# Editing a nanobody against a Microvirga DUF937 domain-containing protein

The surface this nanobody covered on its target, a DUF937 domain-containing protein from Microvirga, consisted mainly of two stretches where a helix runs out into a loop. They offered exposed backbone, leucine and proline side chains, and a few charges, with the target's two ends nearby.

Target sequence: MYGPSASSIDPSSPIAVAVGALLTSRGGKEHGEGLRQLLDRFIHCGHGAIAQSWVGLGDNQPVTPNHLEEALGPATIYALARQSGLPSQELLTELSRHLPGIVDKLTPLGQVPDAHKTHQPPEP

Starting nanobody: QVQLVESGGALVQPGGSLRLSCAASGFTFRDEKVRWYRQAPGKEREWVAGMSGFGIITSYEDSVKGRFTISRDDARNTVYLQMNSLKPEDTAVYYCNVRLFSPYWGQGTQVTVSS

Here is the predicted structure of the unmutated complex.
Amino acid sequence: MYGPSASSIDPSSPIAVAVGALLTSRGGKEHGEGLRQLLDRFIHCGHGAIAQSWVGLGDNQPVTPNHLEEALGPATIYALARQSGLPSQELLTELSRHLPGIVDKLTPLGQVPDAHKTHQPPEP
Amino acid sequence: QVQLVESGGALVQPGGSLRLSCAASGFTFRDEKVRWYRQAPGKEREWVAGMSGFGIITSYEDSVKGRFTISRDDARNTVYLQMNSLKPEDTAVYYCNVRLFSPYWGQGTQVTVSS
Repeated sequence: MYGPSASSIDPSSPIAVAVGALLTSRGGKEHGEGLRQLLDRFIHCGHGAIAQSWVGLGDNQPVTPNHLEEALGPATIYALARQSGLPSQELLTELSRHLPGIVDKLTPLGQVPDAHKTHQPPEP
Repeated sequence: QVQLVESGGALVQPGGSLRLSCAASGFTFRDEKVRWYRQAPGKEREWVAGMSGFGIITSYEDSVKGRFTISRDDARNTVYLQMNSLKPEDTAVYYCNVRLFSPYWGQGTQVTVSS
């Protein structure tokens, strides 16, 4: 089955490692938990519309390194830099380039998968 | 190898209709978001319509809502854009787009609406 859970990316690339770490706090990836947490960070810092555009069907809005700094915070950035092997400045630049598309790819139904939402629309 | 090929663009009079096609190879449209964009001369590419994986949800830019319809034929691995009540403002090169881990675009197909 060709779907969003297929193993088609190089998991050892620095950006793949960073995104994986960002979206998989403790197994939340399978349940959409890490993605939900990321969106909540953007909402909290006032940039929710940017991140929500990546999930939807319209045009993806760009994100800047500054938006990422505001949403992620220094502790998260430091941890991701260590895990990925990227310097923090390069990490933010690479995330700004790649994160919108990765979130877009991981949300094929135009919604964040959420096991706690039992009344998802049954029709388009 | 991922490829997208648009076709169906033509010269039509205002009020006319066209159906554009986007045929894909190298991946399966079925569970992917698909978007149509257009680019008029000297302007930036703009989003026109989008469709979710499995075709459950569609969305349209306000100026085309009610006139354009996006649809899919999974057996042919093809997505369509039916364009009705065409206006001179719809003149553009139309592109389909899918975003796997990189964006993929077709070559575009020219739509010209002129009296």

Every structure and binding verdict here was predicted from a modelled interface, and none was measured. Numbering is sequential along each chain and follows no antibody scheme.

At the start, the binder's Lys33 and Arg35 in CDR1 hydrogen-bonded to backbone within the target's Trp54 to Gly58 stretch, and both formed salt bridges with target Asp104. Framework residues Tyr37 and Trp47 met target Leu57 to Asp59. CDR2 lay against target Leu57, Pro108 and Leu109, and CDR3 against target Asp104 and Lys105. Each mutant was made from and compared with the parent sequence, meaning the best design up to that point.

## G50R/S52R/L100D

In terms of binding the target, G50R/S52R/L100D was predicted to make the binder far inferior to the parent sequence. In CDR2, Gly50 had grazed target Leu57 and Ser52 had rested on target Leu109, while Leu100 in CDR3 just reached target Lys105. The mutant could not be placed reliably. Two arginines may have been too much for these small sites, but no edit was isolated.

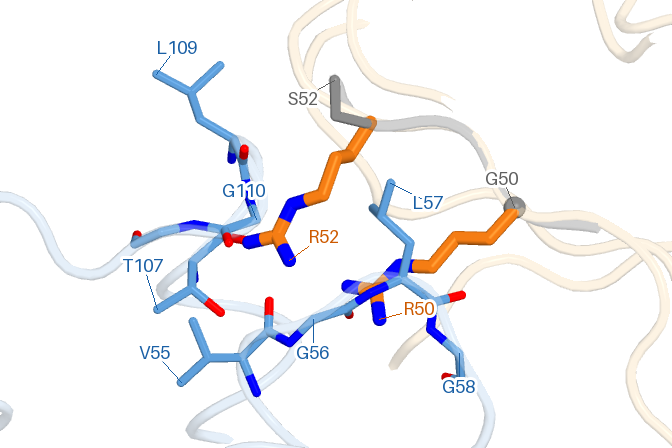
S52R and G50R laid onto the earlier pose near target Leu57, Gly58 and Leu109, with old side chains gray, new ones orange and target residues blue. These views use one predicted model apiece and draw its polar contacts as dashes; the description keeps to bonds found in a majority of the models.

## G53A/R99Q

The G53A/R99Q mutant was predicted to bind more strongly than the parent sequence. In CDR2, Ala53 kept the backbone hydrogen bond with target Pro108 and added packing against that proline. In CDR3, Gln99 gave up the arginine's salt bridge with target Asp104 but lay against both Asp104 and target Gly101.

Elsewhere, binder Lys33 gained packing on target Asp104, and binder Arg35 a hydrogen bond to target Asn60. With those two already pairing with the aspartate, another positive charge was perhaps dispensable. Both edits were carried forward.

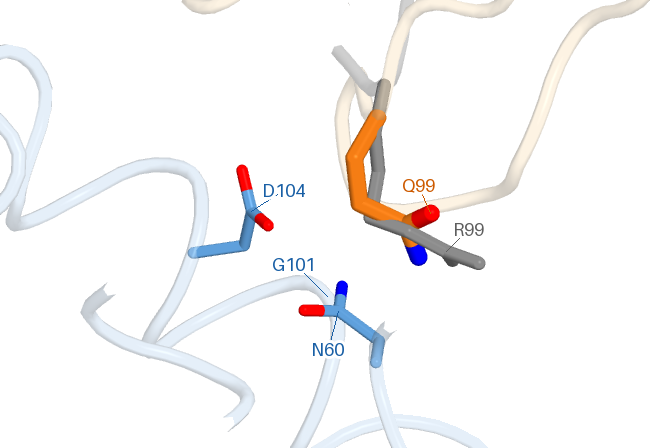
R99Q beside target Asn60, Gly101 and Asp104.

## F27L/S52A/I57A

Within the binder, F27L/S52A/I57A increased the predicted affinity for the target. In CDR2, Ala52 touched target Leu57 as well as the serine's old partner, Leu109, while shortening Ile57 to alanine removed most of its own contact with target Leu57. Binder Ile56 now reached target Leu109, and position 27 in CDR1 had no lasting contact either way. CDR2 may have settled more snugly, though the credit cannot be divided. All three edits were kept.

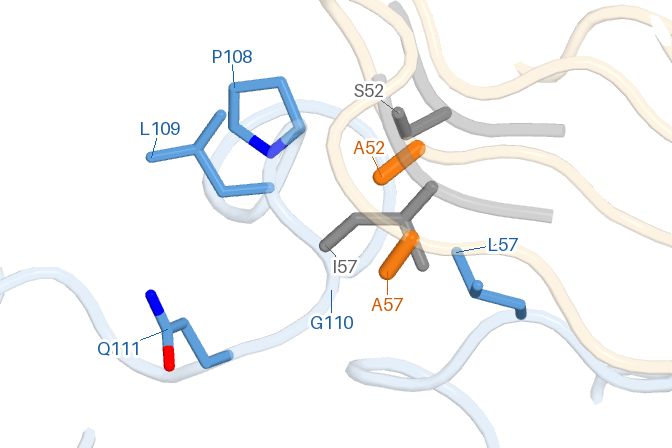
S52A and I57A near target Leu57, Pro108 and Leu109.

## D31N/A57R/S102R

For binding, D31N/A57R/S102R left the modelled binder about on par with the parent sequence, which was retained. Arg57 in CDR2 restored packing on target Leu57 and hydrogen-bonded to the backbone of target Leu109. Position 31 in CDR1 still only brushed target Pro108, and position 102 in CDR3 found no steady partner. The contacts do not explain why the added interactions brought no gain.

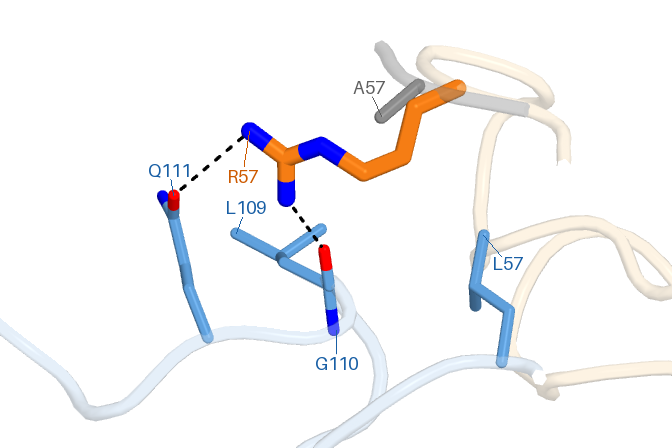
A57R with target Leu57, Leu109, Gly110 and Gln111.

## A52S/F54L/F101N

The A52S/F54L/F101N mutant was computed to bind about as strongly as the parent sequence and was not adopted. Ser52 and Leu54 in CDR2 kept their predecessors' contacts with the target's leucines, although binder Ile56 lost target Leu109. In CDR3, Phe101 had leaned on target Ile9, Ile102 and Lys105, whereas Asn101 held on to nothing. This suggests the ring contributed less than its contacts implied.

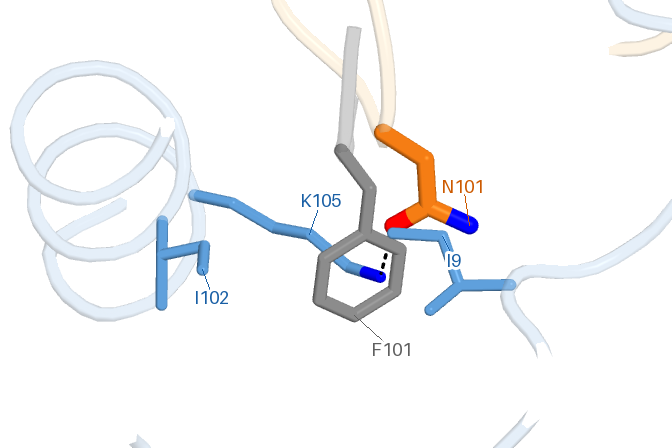
F101N beside target Ile9, Ile102 and Lys105.

## D31N/F101D

The D31N/F101D edits did not appreciably alter the predicted affinity, so the parent sequence stayed. Binder Asp101 traded the phenylalanine's contacts for one with target Ser7, and Asn31 remained at the fringe of target Pro108. Again, a large hydrophobic side chain at this CDR3 position seemed optional.

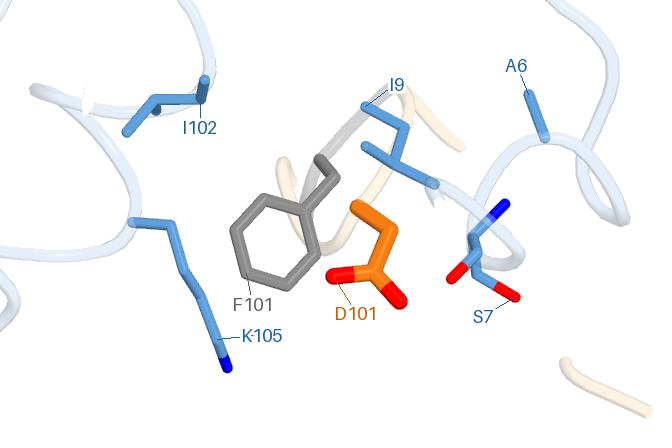
F101D among target Ser7, Ile9, Ile102 and Lys105.

## E32K/G50L

E32K/G50L made the binder far inferior to the parent sequence in predicted binding. Glu32 in CDR1 had formed a salt bridge with target Lys105, and binder Gly50 had sat at the edge of target Leu57. No trustworthy complex emerged. Lysine facing lysine could repel, and leucine could crowd the glycine's site, so either edit might have been responsible.

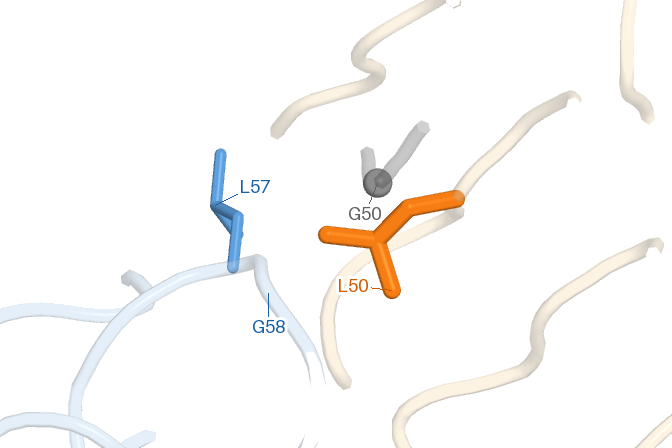
G50L next to target Leu57 and Gly58.

## G50R/A52L/L100S

The G50R/A52L/L100S mutant was expected to bind much less strongly than the parent sequence. Binder Gly50 and Ala52 had lain by target Leu57, with Ala52 also on target Leu109, and binder Leu100 had rested against target Lys105. With no dependable placement, the new contacts were unknown. Extra bulk in CDR2 is a plausible cause, though losing Leu100 may have contributed.

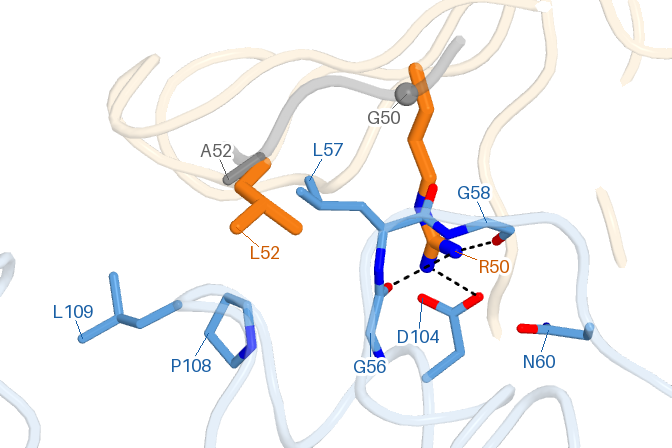
G50R and A52L near target Leu57, Gly58, Pro108 and Leu109.

## K33R/R35Y

Within CDR1, K33R/R35Y sharply decreased the computed affinity, and the binding geometry became uncertain. Lys33 had bonded to the backbone of target Trp54, Val55, Gly56, Asp104 and Thr107, and Arg35 to that of target Gly56 through Gly58. Both had paired with the charge of Asp104. Arginine's broad, flat head may not fit where lysine's compact amine did, and tyrosine cannot supply a salt bridge.

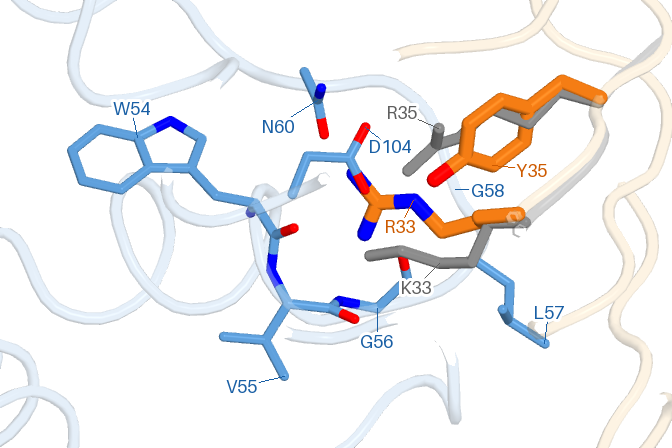
K33R and R35Y laid onto the earlier pose, with target Trp54 to Gly58, Asn60 and Asp104.

## F101D/S102R

In predicted binding, F101D/S102R made the binder superior to the parent sequence. In CDR3, Asp101 exchanged the ring's contacts with target Ile9, Ile102 and Lys105 for packing and a hydrogen bond with target Ser8. Arg102 lay against target Ser7, where the binder's serine had had no stable contact. Binder Glu32 lost its salt bridge with target Lys105.

Each edit had appeared earlier in a mutant that made little difference, so the pair may have worked together to engage this polar N-terminal stretch. Both were carried forward.

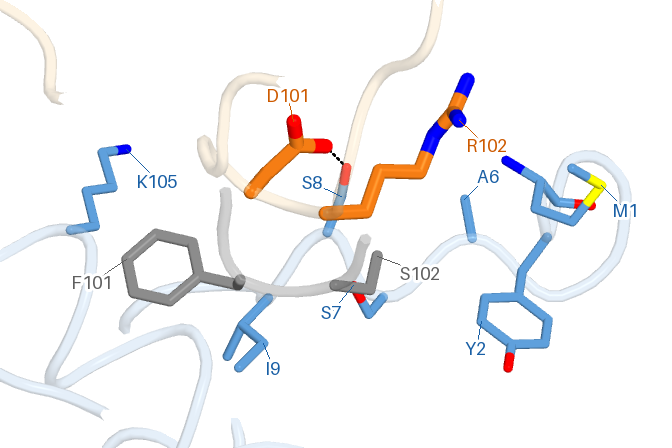
F101D and S102R near target Ser7, Ser8, Ile9 and Lys105.

## I56Y/Q99D

The I56Y/Q99D mutant was predicted to bind far less strongly than the parent sequence. Tyr56 in CDR2 covered target Leu109 and Pro122, as isoleucine had. Binder Asp99 lost target Gly101 and gained a hydrogen bond to target Asn60, but put a negative charge beside target Asp104, whose backbone bond with binder Lys33 disappeared. Repulsion is the likeliest reading, and the return of binder Glu32's salt bridge did not make up the loss.

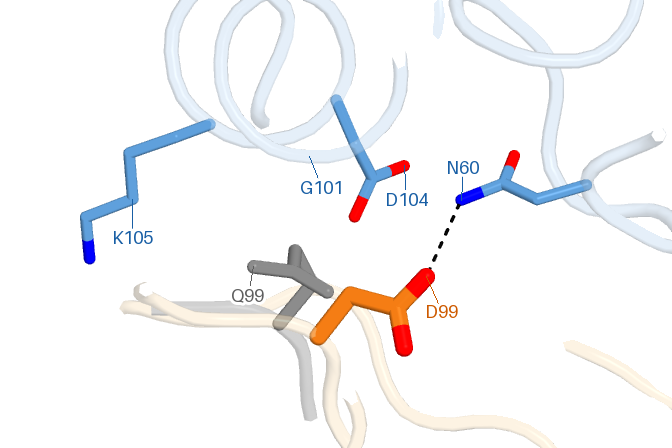
Q99D beside target Asn60, Gly101, Asp104 and Lys105.

## G50N/I56V

Within CDR2, G50N/I56V greatly decreased the expected affinity and left no credible docked arrangement. Gly50 had only skimmed target Leu57, while Ile56 had spanned target Leu109 and Pro122. Valine is a modest trim, so suspicion falls more on replacing the glycine, whose value may lie in taking up no room.

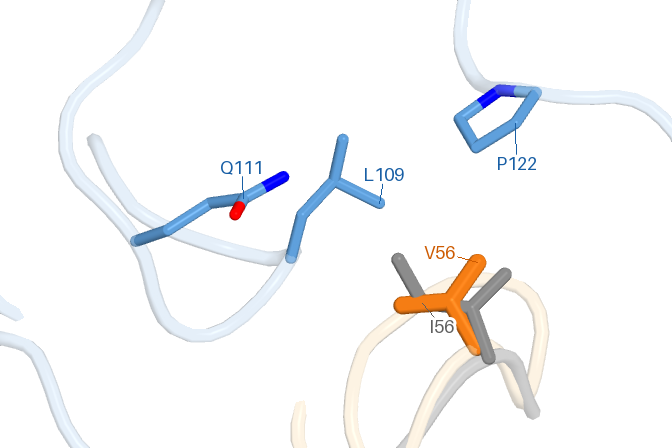
I56V laid onto the earlier pose, near target Leu109, Gln111 and Pro122.

## G50I/I56T/P103D

G50I/I56T/P103D was modelled as making the binder far inferior to the parent sequence, with its position on the target unresolved. Pro103 in CDR3 had made no persistent contact, though it may have shaped the loop. Binder Thr56 would offer target Leu109 and Pro122 less hydrophobic surface, and a branched Ile50 could have crowded the area by target Leu57.

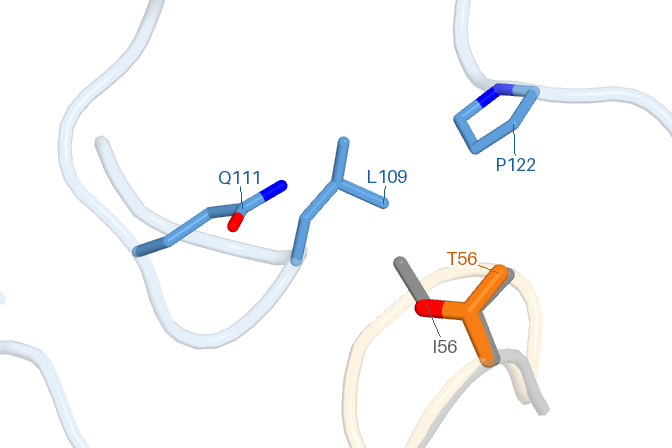
I56T superimposed on the earlier pose, with target Leu109, Gln111 and Pro122.

## K33R/A52E

The K33R/A52E mutant was computed to bind much more weakly than the parent sequence and gave no reliable complex. Binder Arg35 was intact this time, but Arg33 may again have disrupted the lysine's hydrogen bonds to the target backbone. Binder Glu52 would also bring a charge to where alanine had met target Leu109, so the cause remained ambiguous.

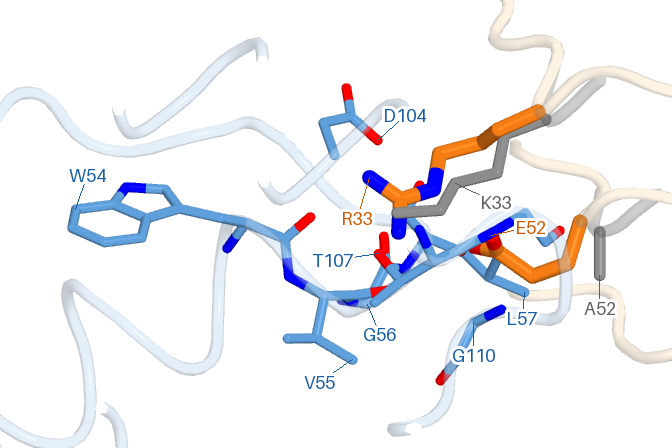
K33R and A52E laid onto the earlier pose, near target Trp54 to Leu57, Asp104, Thr107 and Pro108.

## R35F/L100N

The R35F/L100N edits steeply lowered the predicted affinity, and no convincing binding mode remained. Phenylalanine cannot reproduce binder Arg35's bonds to the target's loop backbone, Asn60 and Asp104. Since Leu100 in CDR3 had hardly touched target Lys105, the missing arginine probably mattered more.

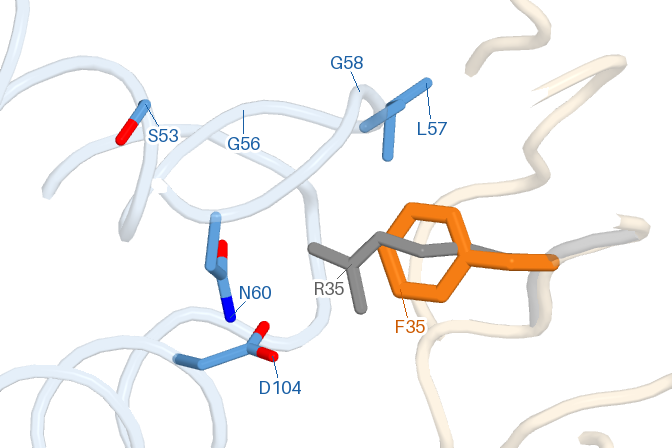
R35F overlaid on the earlier pose, with target Gly56 to Gly58, Asn60 and Asp104.

## R35N/F54Y/S59T

For expected binding, R35N/F54Y/S59T left the binder far inferior to the parent sequence, without a settled orientation. The CDR2 edits were conservative, at positions where Phe54 had met target Leu109 and Ser59 target Leu57. Binder Asn35 could still donate hydrogen bonds, but being short and uncharged, it presumably could not link the target's loop to Asp104.

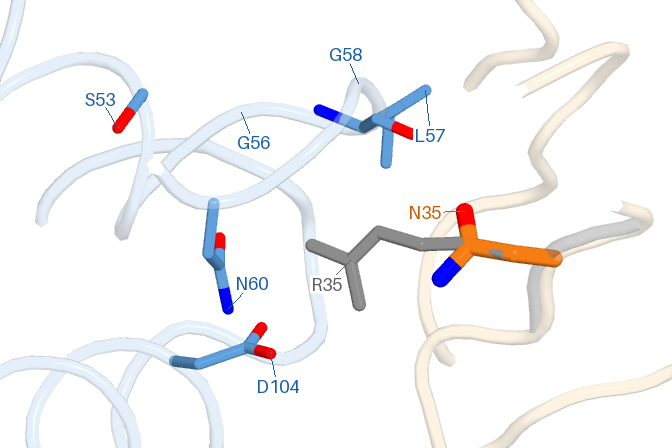
R35N laid onto the earlier pose, beside target Gly56 to Gly58, Asn60 and Asp104.

## A52D/D101Y

The A52D/D101Y mutant was predicted to bind far less strongly than the parent sequence. The binder shifted, and its Tyr101 lay on target Ser7, Ile9 and His98 without the former hydrogen bond to Ser8. Binder Ile56 lost target Leu109, and Gln99 lost target Gly101. Binder Asp52 still touched target Leu109, a poor partner for a carboxylate. As position 101 had tolerated a ring before, A52D is the stronger suspect.

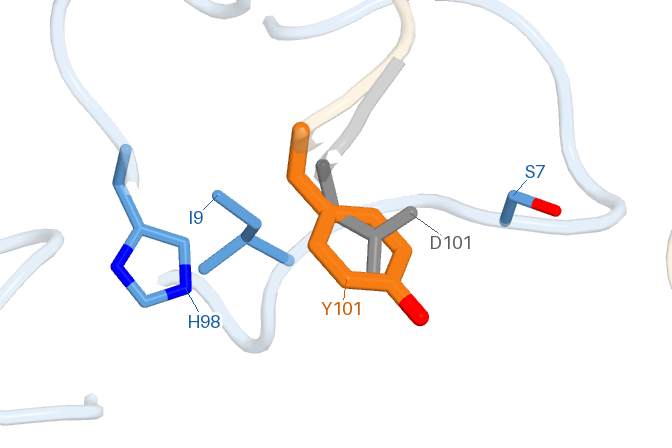
D101Y near target Ser7, Ile9 and His98, with the old binder laid onto the new pose.

## F54L/T58D

Within CDR2, F54L/T58D left the computed affinity essentially unchanged, and the edits were not kept. Leu54 rested on target Leu109 as phenylalanine had, suggesting that an aliphatic side chain sufficed. Binder position 58 was only in glancing contact with target Leu57 before and after, which may be why it accepted a charge.

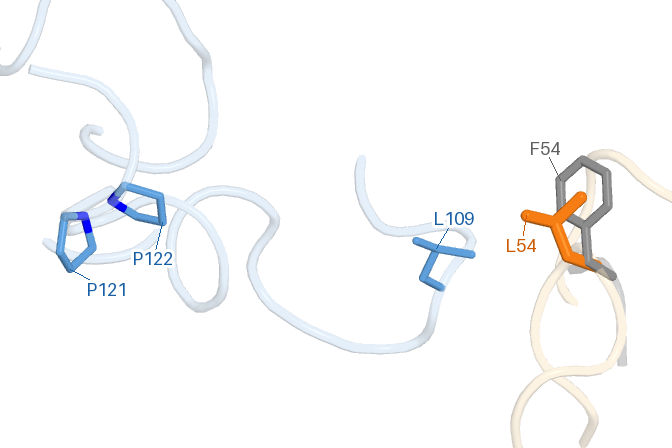
F54L with target Leu109, Pro121 and Pro122.

## What this target wants from a binder

The best design was the F101D/S102R mutant, which carried F27L/S52A/G53A/I57A/R99Q/F101D/S102R relative to the start. Its predicted binding was far better than the starting nanobody's, with moderate confidence in the modelled interface.

Final nanobody: QVQLVESGGALVQPGGSLRLSCAASGLTFRDEKVRWYRQAPGKEREWVAGMAAFGIATSYEDSVKGRFTISRDDARNTVYLQMNSLKPEDTAVYYCNVQLDRPYWGQGTQVTVSS

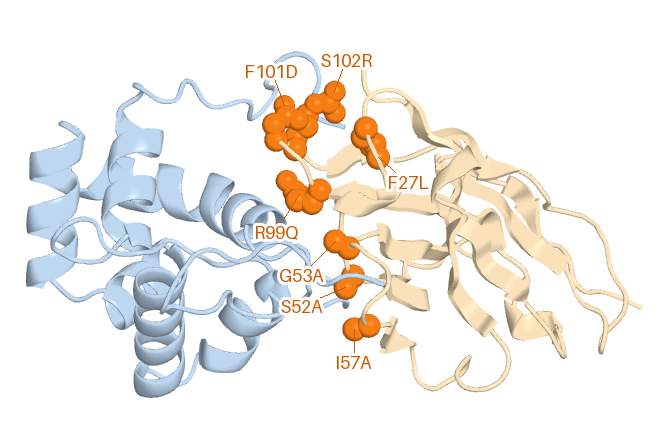
The whole final complex, with the target pale blue, the binder pale orange and side chains that differ from the start as orange spheres.

The predictions favored keeping binder Lys33 and Arg35, which tied the target's exposed backbone to its Asp104. Framework Tyr37 and Trp47 supported them at target Leu57 to Asp59 but were never varied. In CDR2, the preference was for small residues (Gly50, alanine or serine at 52, and Ala53), with hydrophobic side chains at 54 and 56 against target Leu109. In CDR3, it was for neutral Gln99 near target Asp104, and for Asp101 together with Arg102 by target Ser7 and Ser8.

The predictions argued against replacing binder Lys33, Arg35 or Gly50, putting bulk or charge at 52, or placing an acid at 99. Every mutant carried several edits, so these preferences are inferences, firmest where different substitutions at one position shared an outcome.